# Mutating a nanobody against a bacterial phosphatase

The target, a bacterial phosphatase or possibly one domain of it: MIIKRKNVLDADPIPVDKALQLIDLLDEHQIHGLMYVDDAMLYERPTGHVVRTSRWAQTLPPEQRPTFTQVSSLAQAARGVNAVWEVCAYR

The starting nanobody, numbered sequentially rather than by an antibody scheme: QVQLQESGGGLVQAGGSLRLSCAASGSISDIDAMGWYRQAPGKEREFVAGIDILDFTFYADSVKGRFTISRDNAKNTVYLQMNSLKPEDTAVYYCAVHEVVETGGSGDDYEDRYYWGQGTQVTVSS

Here is the predicted structure of the unmutated complex.
């Protein structure tokens, strides 16, 4: 399952328990996860689509530019945030 | 290398809608982001909307809530649905594609390539 769309949604946040379940599923299948929290995009591995989209993001005006932050564990980060807006897979 | 073909521009009354399309062809597996920029007479080209390889969408504040970008992966086509158009939206709209190419073989060297359409005129009359 790929969770998308953050800029046009009047979205409810994902419950942290659900986000943790999604993160565990990705880890089980050795799939990289990207997690949109509060006002940042969190990732563990700086490879594949994250590198590609982060390079594109630097071409955006600063006010539209998302923040990408590497973390050691998405699961740990999820417990420390106010809201999880999206969890998606990347390669 | 990527070729872009734009369509859908035209003249519309304020409050109306238009849908722009941009079909990309060529080395499509390397396309990292697609989007739209616009340039009004006497102004610099500005970002309008973009969609990246992960399907995240990005919008300039001036169009947020009125414009919707979407992508059809099967056709390598990006669309811009423009609703509630205003005279201030009058501009030439350019499709843009960003490609990030790994150049070194070690995974640490990257080259950015940018492709632009020829533009399509959107005119919103009051």
């Amino acid at each position: 399952m790929i969770i998308k769309r953050k800029n046009v949604l009047d979205a409810d946040p994902i419950p942290v328990d659900k986000a943790l379940q999604l993160i565990d599923l990705l880890d089980e299948h050795q799939i990289h996860g990207l997690m949109y929290v509060d006002d940042a995009m969190l990732y563990e591995r700086p490879t594949g689509h994250v590198v590609r989209t982060s390079r594109w993001a630097q071409t955006l005006p600063p006010e539209q530019r998302p923040t990408f932050t590497q973390v050691s564990s998405l699961a740990q980060a999820a417990r420390g945030v106010n809201a999880v807006w999206e969890v998606c897979a990347y390669r | 290398q990527v070729q872009l073909q734009e369509s859908g521009g035209g003249l519309v009354q304020a409050g109306g809608s238009l849908r722009l399309s941009c079909a990309a062809s060529g080395s499509i597996s390397d396309i990292d982001a697609m989007g739209w920029y616009r340039q009004a007479p006497g102004k610099e080209r500005e970002f309008v909307a973009g969609i990246d390889i992960l399907d995240f969408t990005f919008y300039a504040d001036s169009v947020k809530g009125r414009f919707t970008i979407s992508r059809d992966n099967a056709k390598n086509t990006v669309y811009l649905q423009m609703n509630s158009l205003k005279p201030e939206d009058t501009a030439v709209y350019y499709c843009a594609v960003h490609e990030v190419v790994e150049t070194g073989g070690s995974g640490d060297d990257y080259e950015d390539r940018y492709y632009w359409g020829q533009g399509t005129q959107v005119t919103v009359s009051s």

Every structure and outcome described here was predicted by computation, and none was measured in an experiment.

## Trial 1: L54D and Y59T

With L54D and Y59T, both in CDR2, the nanobody was predicted to bind better, and this became the working design. Binder Leu54 had rested against target His49 and Tyr90. Aspartate hydrogen-bonded to both and to target Tyr36, suggesting that this site suited a polar acceptor. Nearby, binder Asp52 also gained a hydrogen bond to Tyr36. Binder position 59 only grazed the target before and after, so L54D seemed the likelier contributor, although the mutations were not separated.

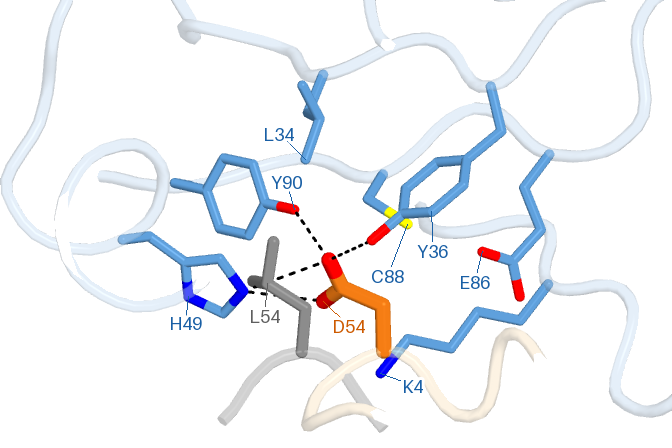
L54D with the old side chain in gray, the new one in orange, and target residues including Tyr36, His49 and Tyr90 in blue. Here and below, any dashes link polar atoms that lie close in one sampled model; some don't hold up in repeat predictions, and the text doesn't count them.

## Trial 2: D52N

Predicted binding was stronger with D52N, which was carried forward. Like the aspartate before it, binder Asn52 hydrogen-bonded to target Tyr36 and lay against Trp56. The gains appeared nearby, where backbone hydrogen bonds now joined binder Ile53 to target Lys4 and binder Asp55 to target Lys6. A neutral amide may have settled the loop by removing a negative charge close to the binder's Asp54 and Asp55.

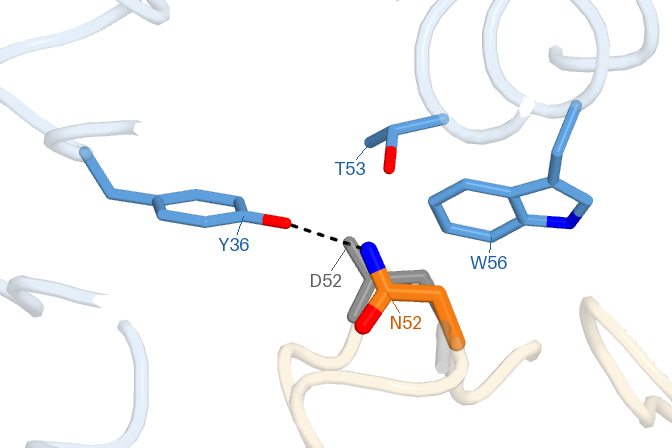
D52N beside target Tyr36, Thr53 and Trp56.

## Trial 3: Y114F

The CDR3 mutation Y114F scored about level with the working design and was not adopted. Either ring rested on target Thr59, so the tyrosine hydroxyl apparently added little in this setting. Binder Asp54 and Phe56 lost some packing at no evident cost.

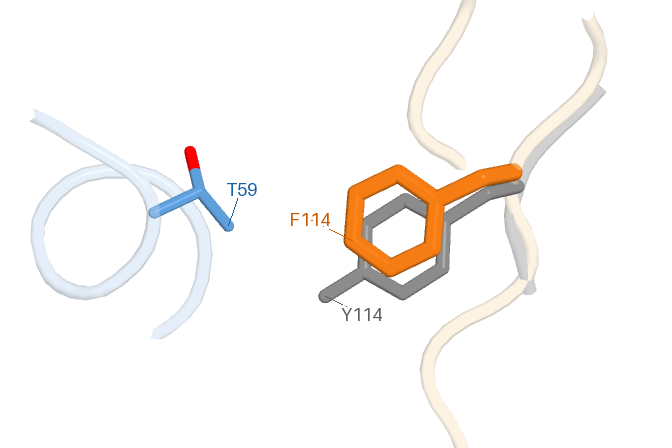
Y114F next to target Thr59.

## Trial 4: N52T

N52T scored far below the working design. Threonine still touched target Trp56 but lacked asparagine's hydrogen bond to target Tyr36, and binder Asp54 lost its hold on that tyrosine too. The shorter, branched side chain probably could not support this polar network, and new packing by binder Phe56 did not make up the difference.

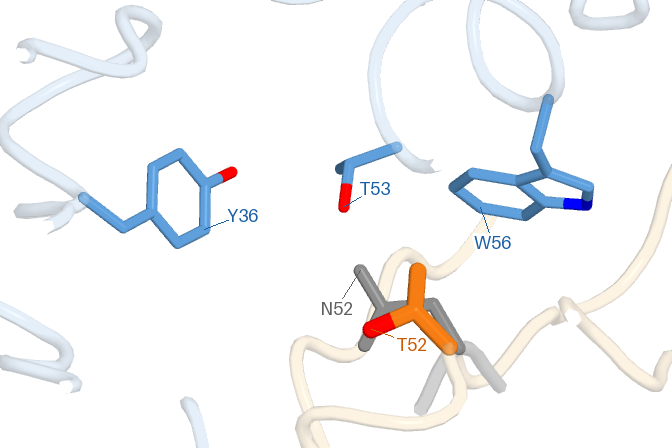
N52T with target Tyr36, Thr53 and Trp56.

## Trial 5: D55T

D55T was expected to hurt binding and was set aside. Binder Asp55 had formed a salt bridge with target Lys4 and a backbone hydrogen bond with Lys6, whereas threonine merely brushed target Glu86. The backbone bond between binder Ile53 and Lys4 also disappeared. A negative charge seemed to help hold the loop against these lysines.

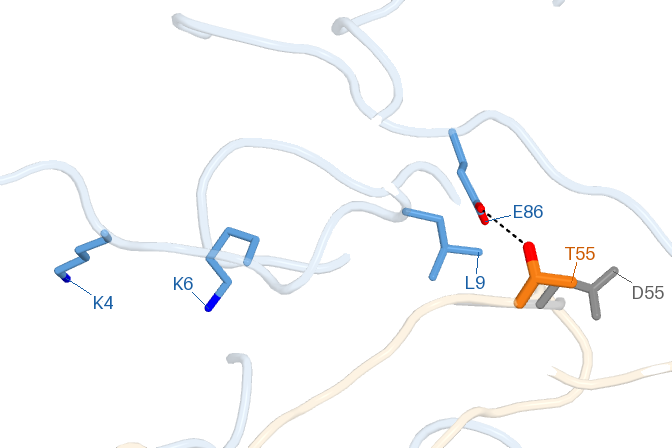
D55T among target Lys4, Lys6, Leu9 and Glu86.

## Trial 6: V100E

With V100E in CDR3, the nanobody was predicted to bind far worse. Binder Val100 had nestled against target Arg52 and Arg55, but the variant could not be placed reliably, leaving no new contacts to interpret. Glutamate might look attractive beside arginines. However, arginine also offers a hydrocarbon stretch for packing, and a compact nonpolar side chain may have suited that surface better.

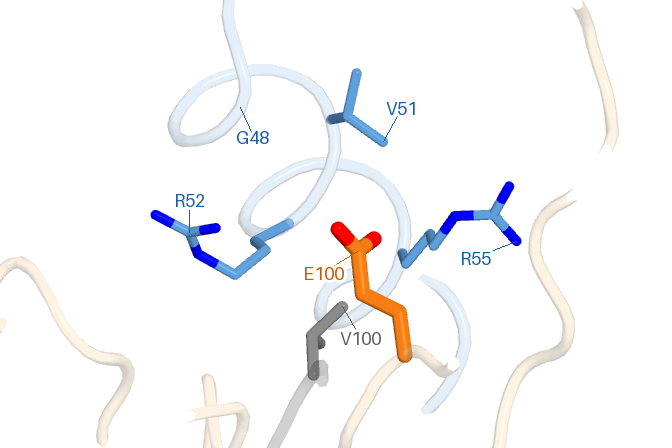
V100E with target Gly48, Val51, Arg52 and Arg55.

## Trial 7: D54L and Y110M

Pairing the reversion D54L with Y110M made predicted binding much weaker. Leucine touched target His49 but gave up aspartate's hydrogen bonds to Tyr36, His49 and Tyr90, and binder Asn52 lost its bond to Tyr36. Binder Met110 covered target Val51 and Arg55 as tyrosine had. The contacts therefore pointed to position 54, though a cost from Y110M could not be excluded.

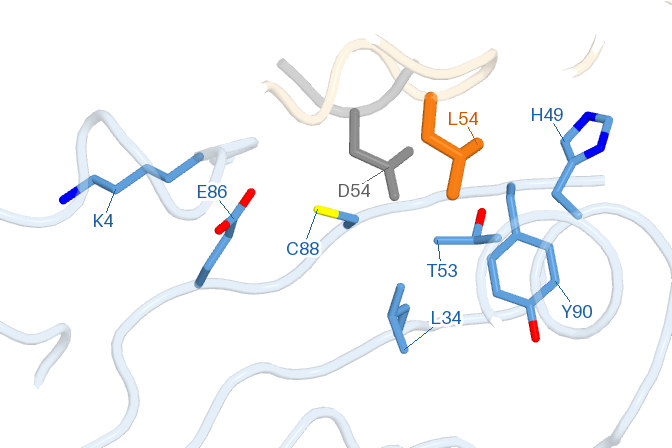
D54L amid target residues including Lys4, His49, Cys88 and Tyr90.

## Trial 8: D55P and T59Y

The variant carrying D55P and T59Y was inferior by the score. Proline lost aspartate's contacts with target Lys4 and Lys6, the nanobody shifted, and binder Asn52 no longer bonded to target Tyr36. Binder position 59 made a backbone hydrogen bond to target Gln64 with either side chain. Proline's missing charge and constrained backbone thus offered the more plausible explanation.

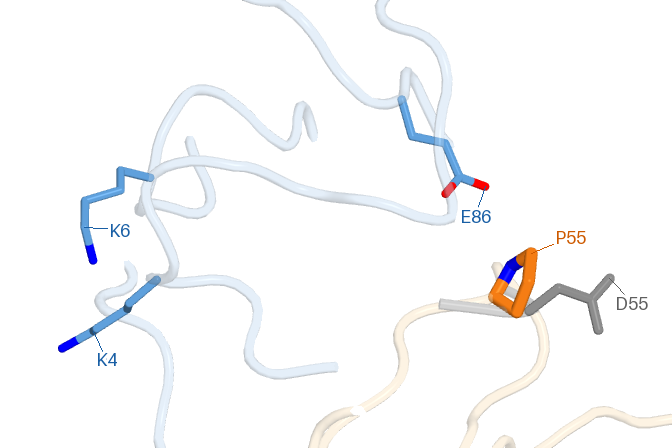
D55P near target Lys4, Lys6 and Glu86.

## Trial 9: I53F

I53F was predicted to bind worse than the working design. Binder Ile53 had made backbone hydrogen bonds with target Lys4 and Tyr90, while phenylalanine only skimmed His49. Its binder neighbours Asn52 and Asp55 lost hydrogen bonds as well, suggesting that the larger ring disturbed how the loop sat.

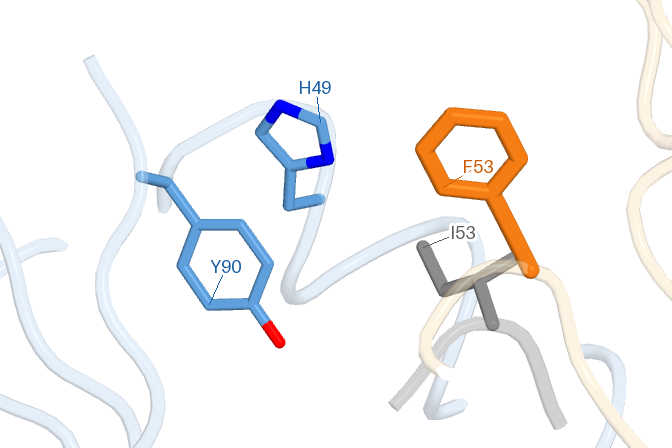
I53F alongside target His49 and Tyr90.

## Trial 10: D55T and F56L

Together, D55T and F56L scored far below the working design. Binder Thr55 made no lasting contact in place of aspartate's salt bridge. Binder Leu56 kept phenylalanine's contacts with target Tyr36 and Met41 but lost Trp85, and the hydrogen bonds from binder Asn52 and Asp54 to Tyr36 vanished. Because D55T alone had cost less, the aromatic ring at 56 probably mattered too, at least once Asp55 was gone.

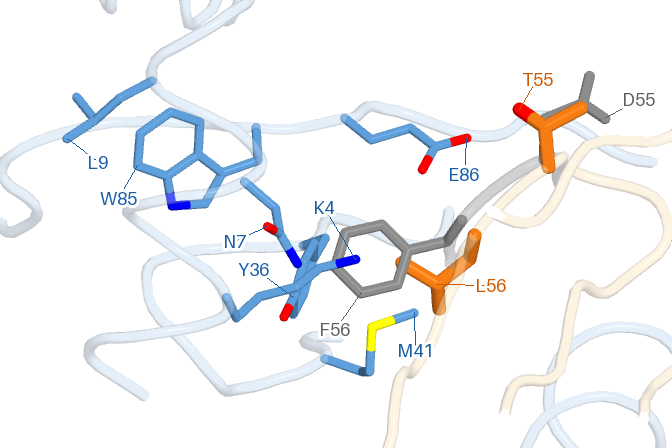
F56L and D55T with target residues including Lys4, Tyr36, Met41 and Trp85.

## Trial 11: D55K and F56D

Predicted binding was far weaker with D55K and F56D. No dependable arrangement of the complex emerged, so any explanation rested on the old contacts. Lysine would have brought positive charge toward target Lys4 and Lys6. Aspartate would have put a charge where phenylalanine had met the largely nonpolar surfaces of target Tyr36, Met41 and Trp85. Either could have been costly.

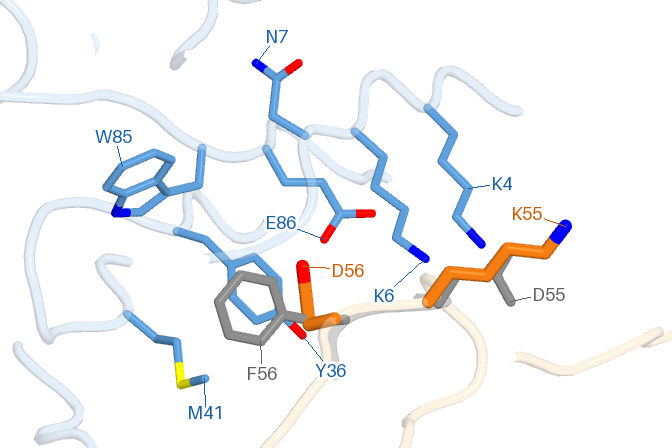
F56D and D55K laid onto the earlier design's pose, with target residues including Lys4, Lys6, Tyr36, Met41 and Trp85.

## Trial 12: H98F

The CDR3 mutation H98F was superior by the score and joined the working design. Histidine had touched only target Trp56, whereas phenylalanine spread across Arg55, Trp56 and Thr59 on the same helix. Binder Tyr114 also gained hydrogen bonds to target Trp56 and Thr59. The larger, less polar ring appeared to fit this helical face better, even though binder Asp55 lost its backbone bond to target Lys6.

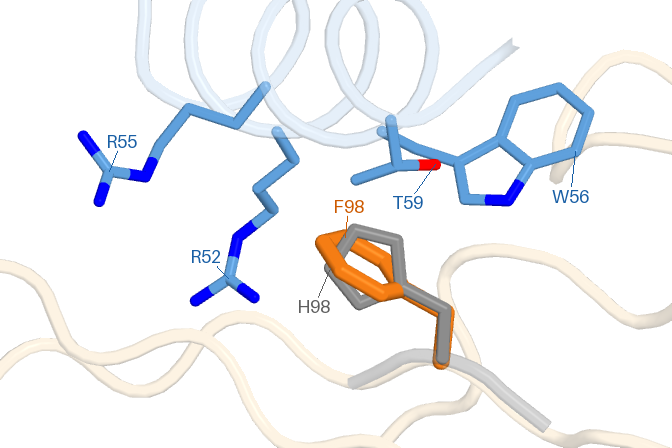
H98F beside target Arg52, Arg55, Trp56 and Thr59.

## Trial 13: D54G and Y114E

D54G with Y114E was predicted to bind far worse than the updated working design, and the variant had no trustworthy placement. Glycine removed the carboxylate that had bonded to target Tyr36, His49 and Tyr90, and probably loosened the loop. Glutamate replaced the tyrosine that had bonded to target Trp56 and Thr59. With both CDR2 and CDR3 altered, the loss could not be apportioned.

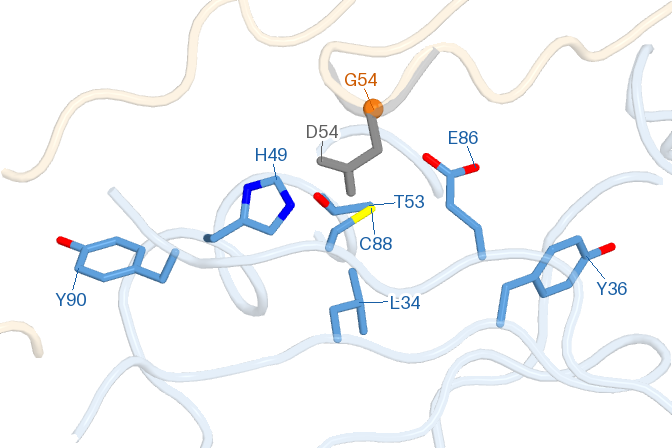
D54G with target residues including Tyr36, His49, Cys88 and Tyr90.

## Trial 14: G50W and T59S

The CDR2 pair G50W and T59S was expected to hurt binding greatly. Binder Gly50 had scarcely reached target Trp56, while tryptophan lay against it and hydrogen-bonded to target Thr59. Binder position 59 remained at the fringe of target Gln64. Elsewhere, binder Asp54 stopped packing against target His49, and binder Tyr114 lost its bond to Trp56. The bulky indole may have won its contacts at the expense of more useful ones, although T59S was not tested alone.

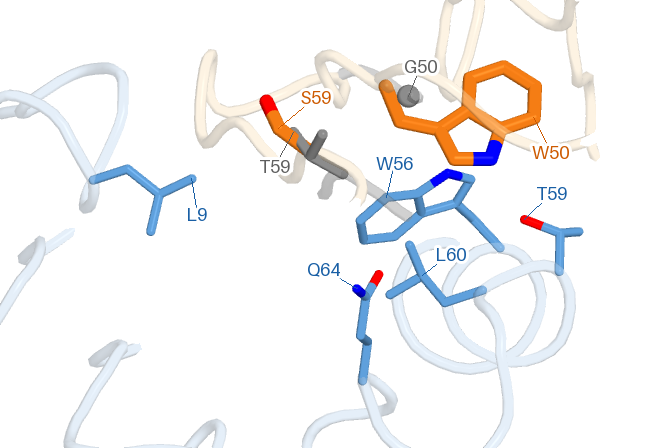
G50W and T59S with target Leu9, Trp56, Thr59, Leu60 and Gln64.

## Trial 15: I53F

Tried with Phe98 now in place, I53F again scored below the working design. This time phenylalanine retained isoleucine's backbone hydrogen bond to target Lys4 and added packing against His49. The contacts did not explain the decline.

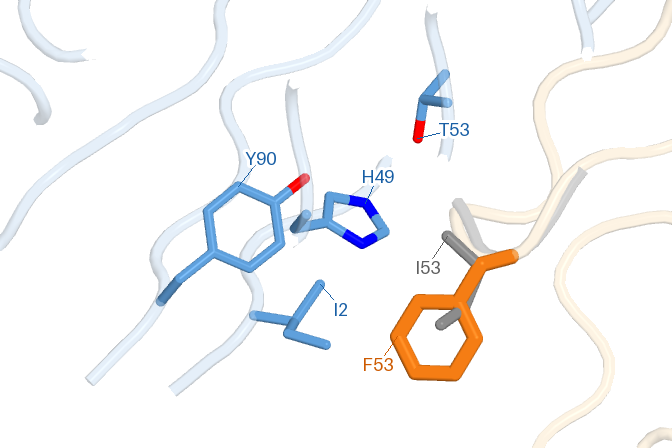
I53F among target Ile2, His49, Thr53 and Tyr90.

## Trial 16: D32H

In CDR1, D32H made predicted binding weaker. Binder Asp32 had formed a salt bridge with target Arg52. Histidine touched a broader patch, spanning target Arg52, Thr53 and Trp56, but the salt bridge was lost, the nanobody moved, and binder Tyr114 no longer bonded to Trp56. Charge pairing seemed more valuable here than extra surface.

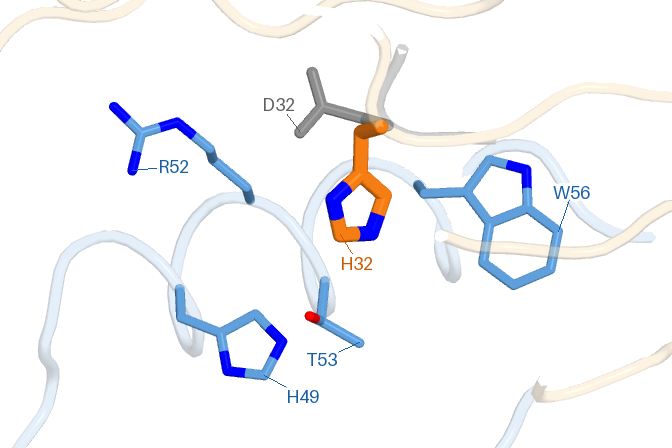
D32H near target His49, Arg52, Thr53 and Trp56.

## Trial 17: G50A

G50A was far inferior by the score. Glycine's faint contact with target Trp56 gave way to an equally faint one with Pro46 as the nanobody changed position. Binder Phe56 parted from target Glu86, binder Phe58 left target Met41, and binder Tyr114 lost its bond to Trp56. Taken with the G50W variant, this suggested that position 50 needed glycine's small size or backbone freedom.

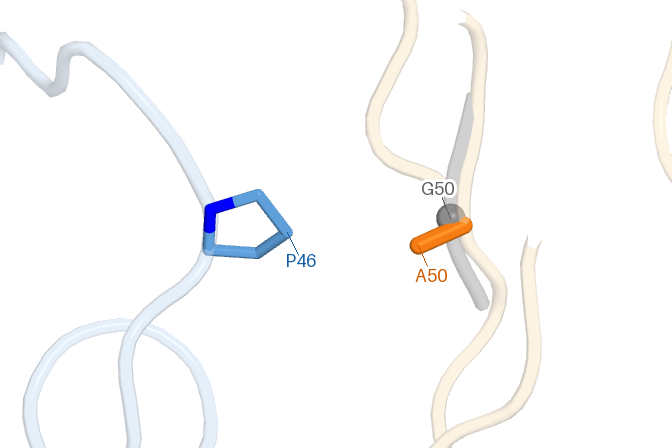
G50A with target Pro46, the old binder laid onto the new pose.

## Trial 18: N52D

The reversion N52D was predicted to bind much worse, so asparagine stayed. Aspartate remained against target Trp56, but both it and binder Asp54 lacked the hydrogen bonds to target Tyr36. Repulsion between the nearby carboxylates was a plausible cause. Asp52 had bonded to Tyr36 after trial 1, however, so the disruption apparently depended on the surrounding design.

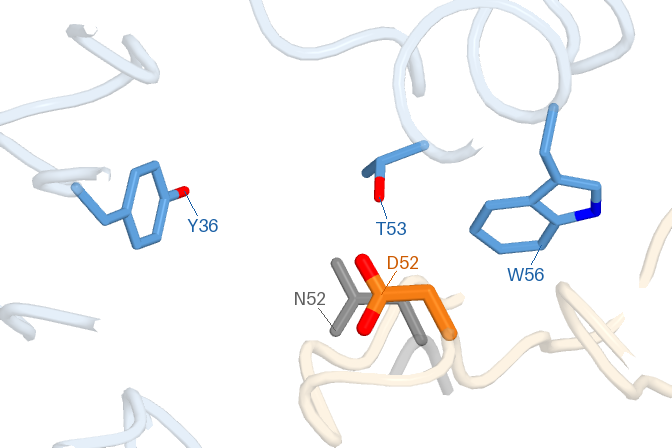
N52D beside target Tyr36, Thr53 and Trp56.

## The final design

The best design was the one from trial 12, carrying D52N, L54D, Y59T and H98F. It was predicted to bind far better than the starting nanobody, with moderate confidence in the modelled interface.

Its sequence: QVQLQESGGGLVQAGGSLRLSCAASGSISDIDAMGWYRQAPGKEREFVAGINIDDFTFTADSVKGRFTISRDNAKNTVYLQMNSLKPEDTAVYYCAVFEVVETGGSGDDYEDRYYWGQGTQVTVSS

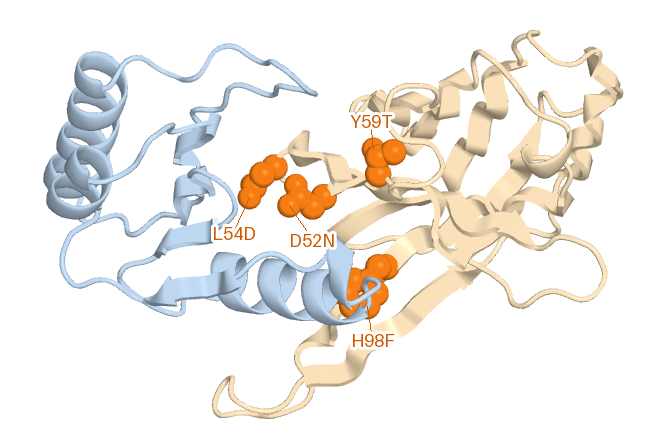
The whole final complex, with the target in pale blue, the binder in pale orange and the side chains that differ from the start as orange spheres.

## What this target wanted from a binder

The predictions favored a CDR2 with precisely placed polar groups. Binder Asp54 engaged target Tyr36, His49 and Tyr90, neutral Asn52 shared Tyr36, and acidic Asp55 paired with target Lys4. Around these, they favored the binder's glycine at 50, isoleucine over phenylalanine at 53, and probably an aromatic ring at 56 against target Tyr36, Met41 and Trp85.

Along the target helix bearing Arg52, Arg55 and Trp56, the predictions favored nonpolar packing by binder Phe98 and Val100, plus a salt bridge from binder Asp32. Binder Tyr114 added hydrogen bonds there, and its tolerance of phenylalanine was tested only before those appeared. The binder's Ala33, Phe47, Phe58, Tyr110 and Asp112 also lined the interface, but no trial isolated their contributions.

The changes to avoid in the binder, by these predictions, were added bulk at 50, aspartate or threonine at 52, glutamate at 100, and loss of the acid at 32, 55 or, on the evidence of paired mutations, 54. Extra contact at a mutated position was not enough by itself: every favored step built or preserved the hydrogen bonds around target Tyr36.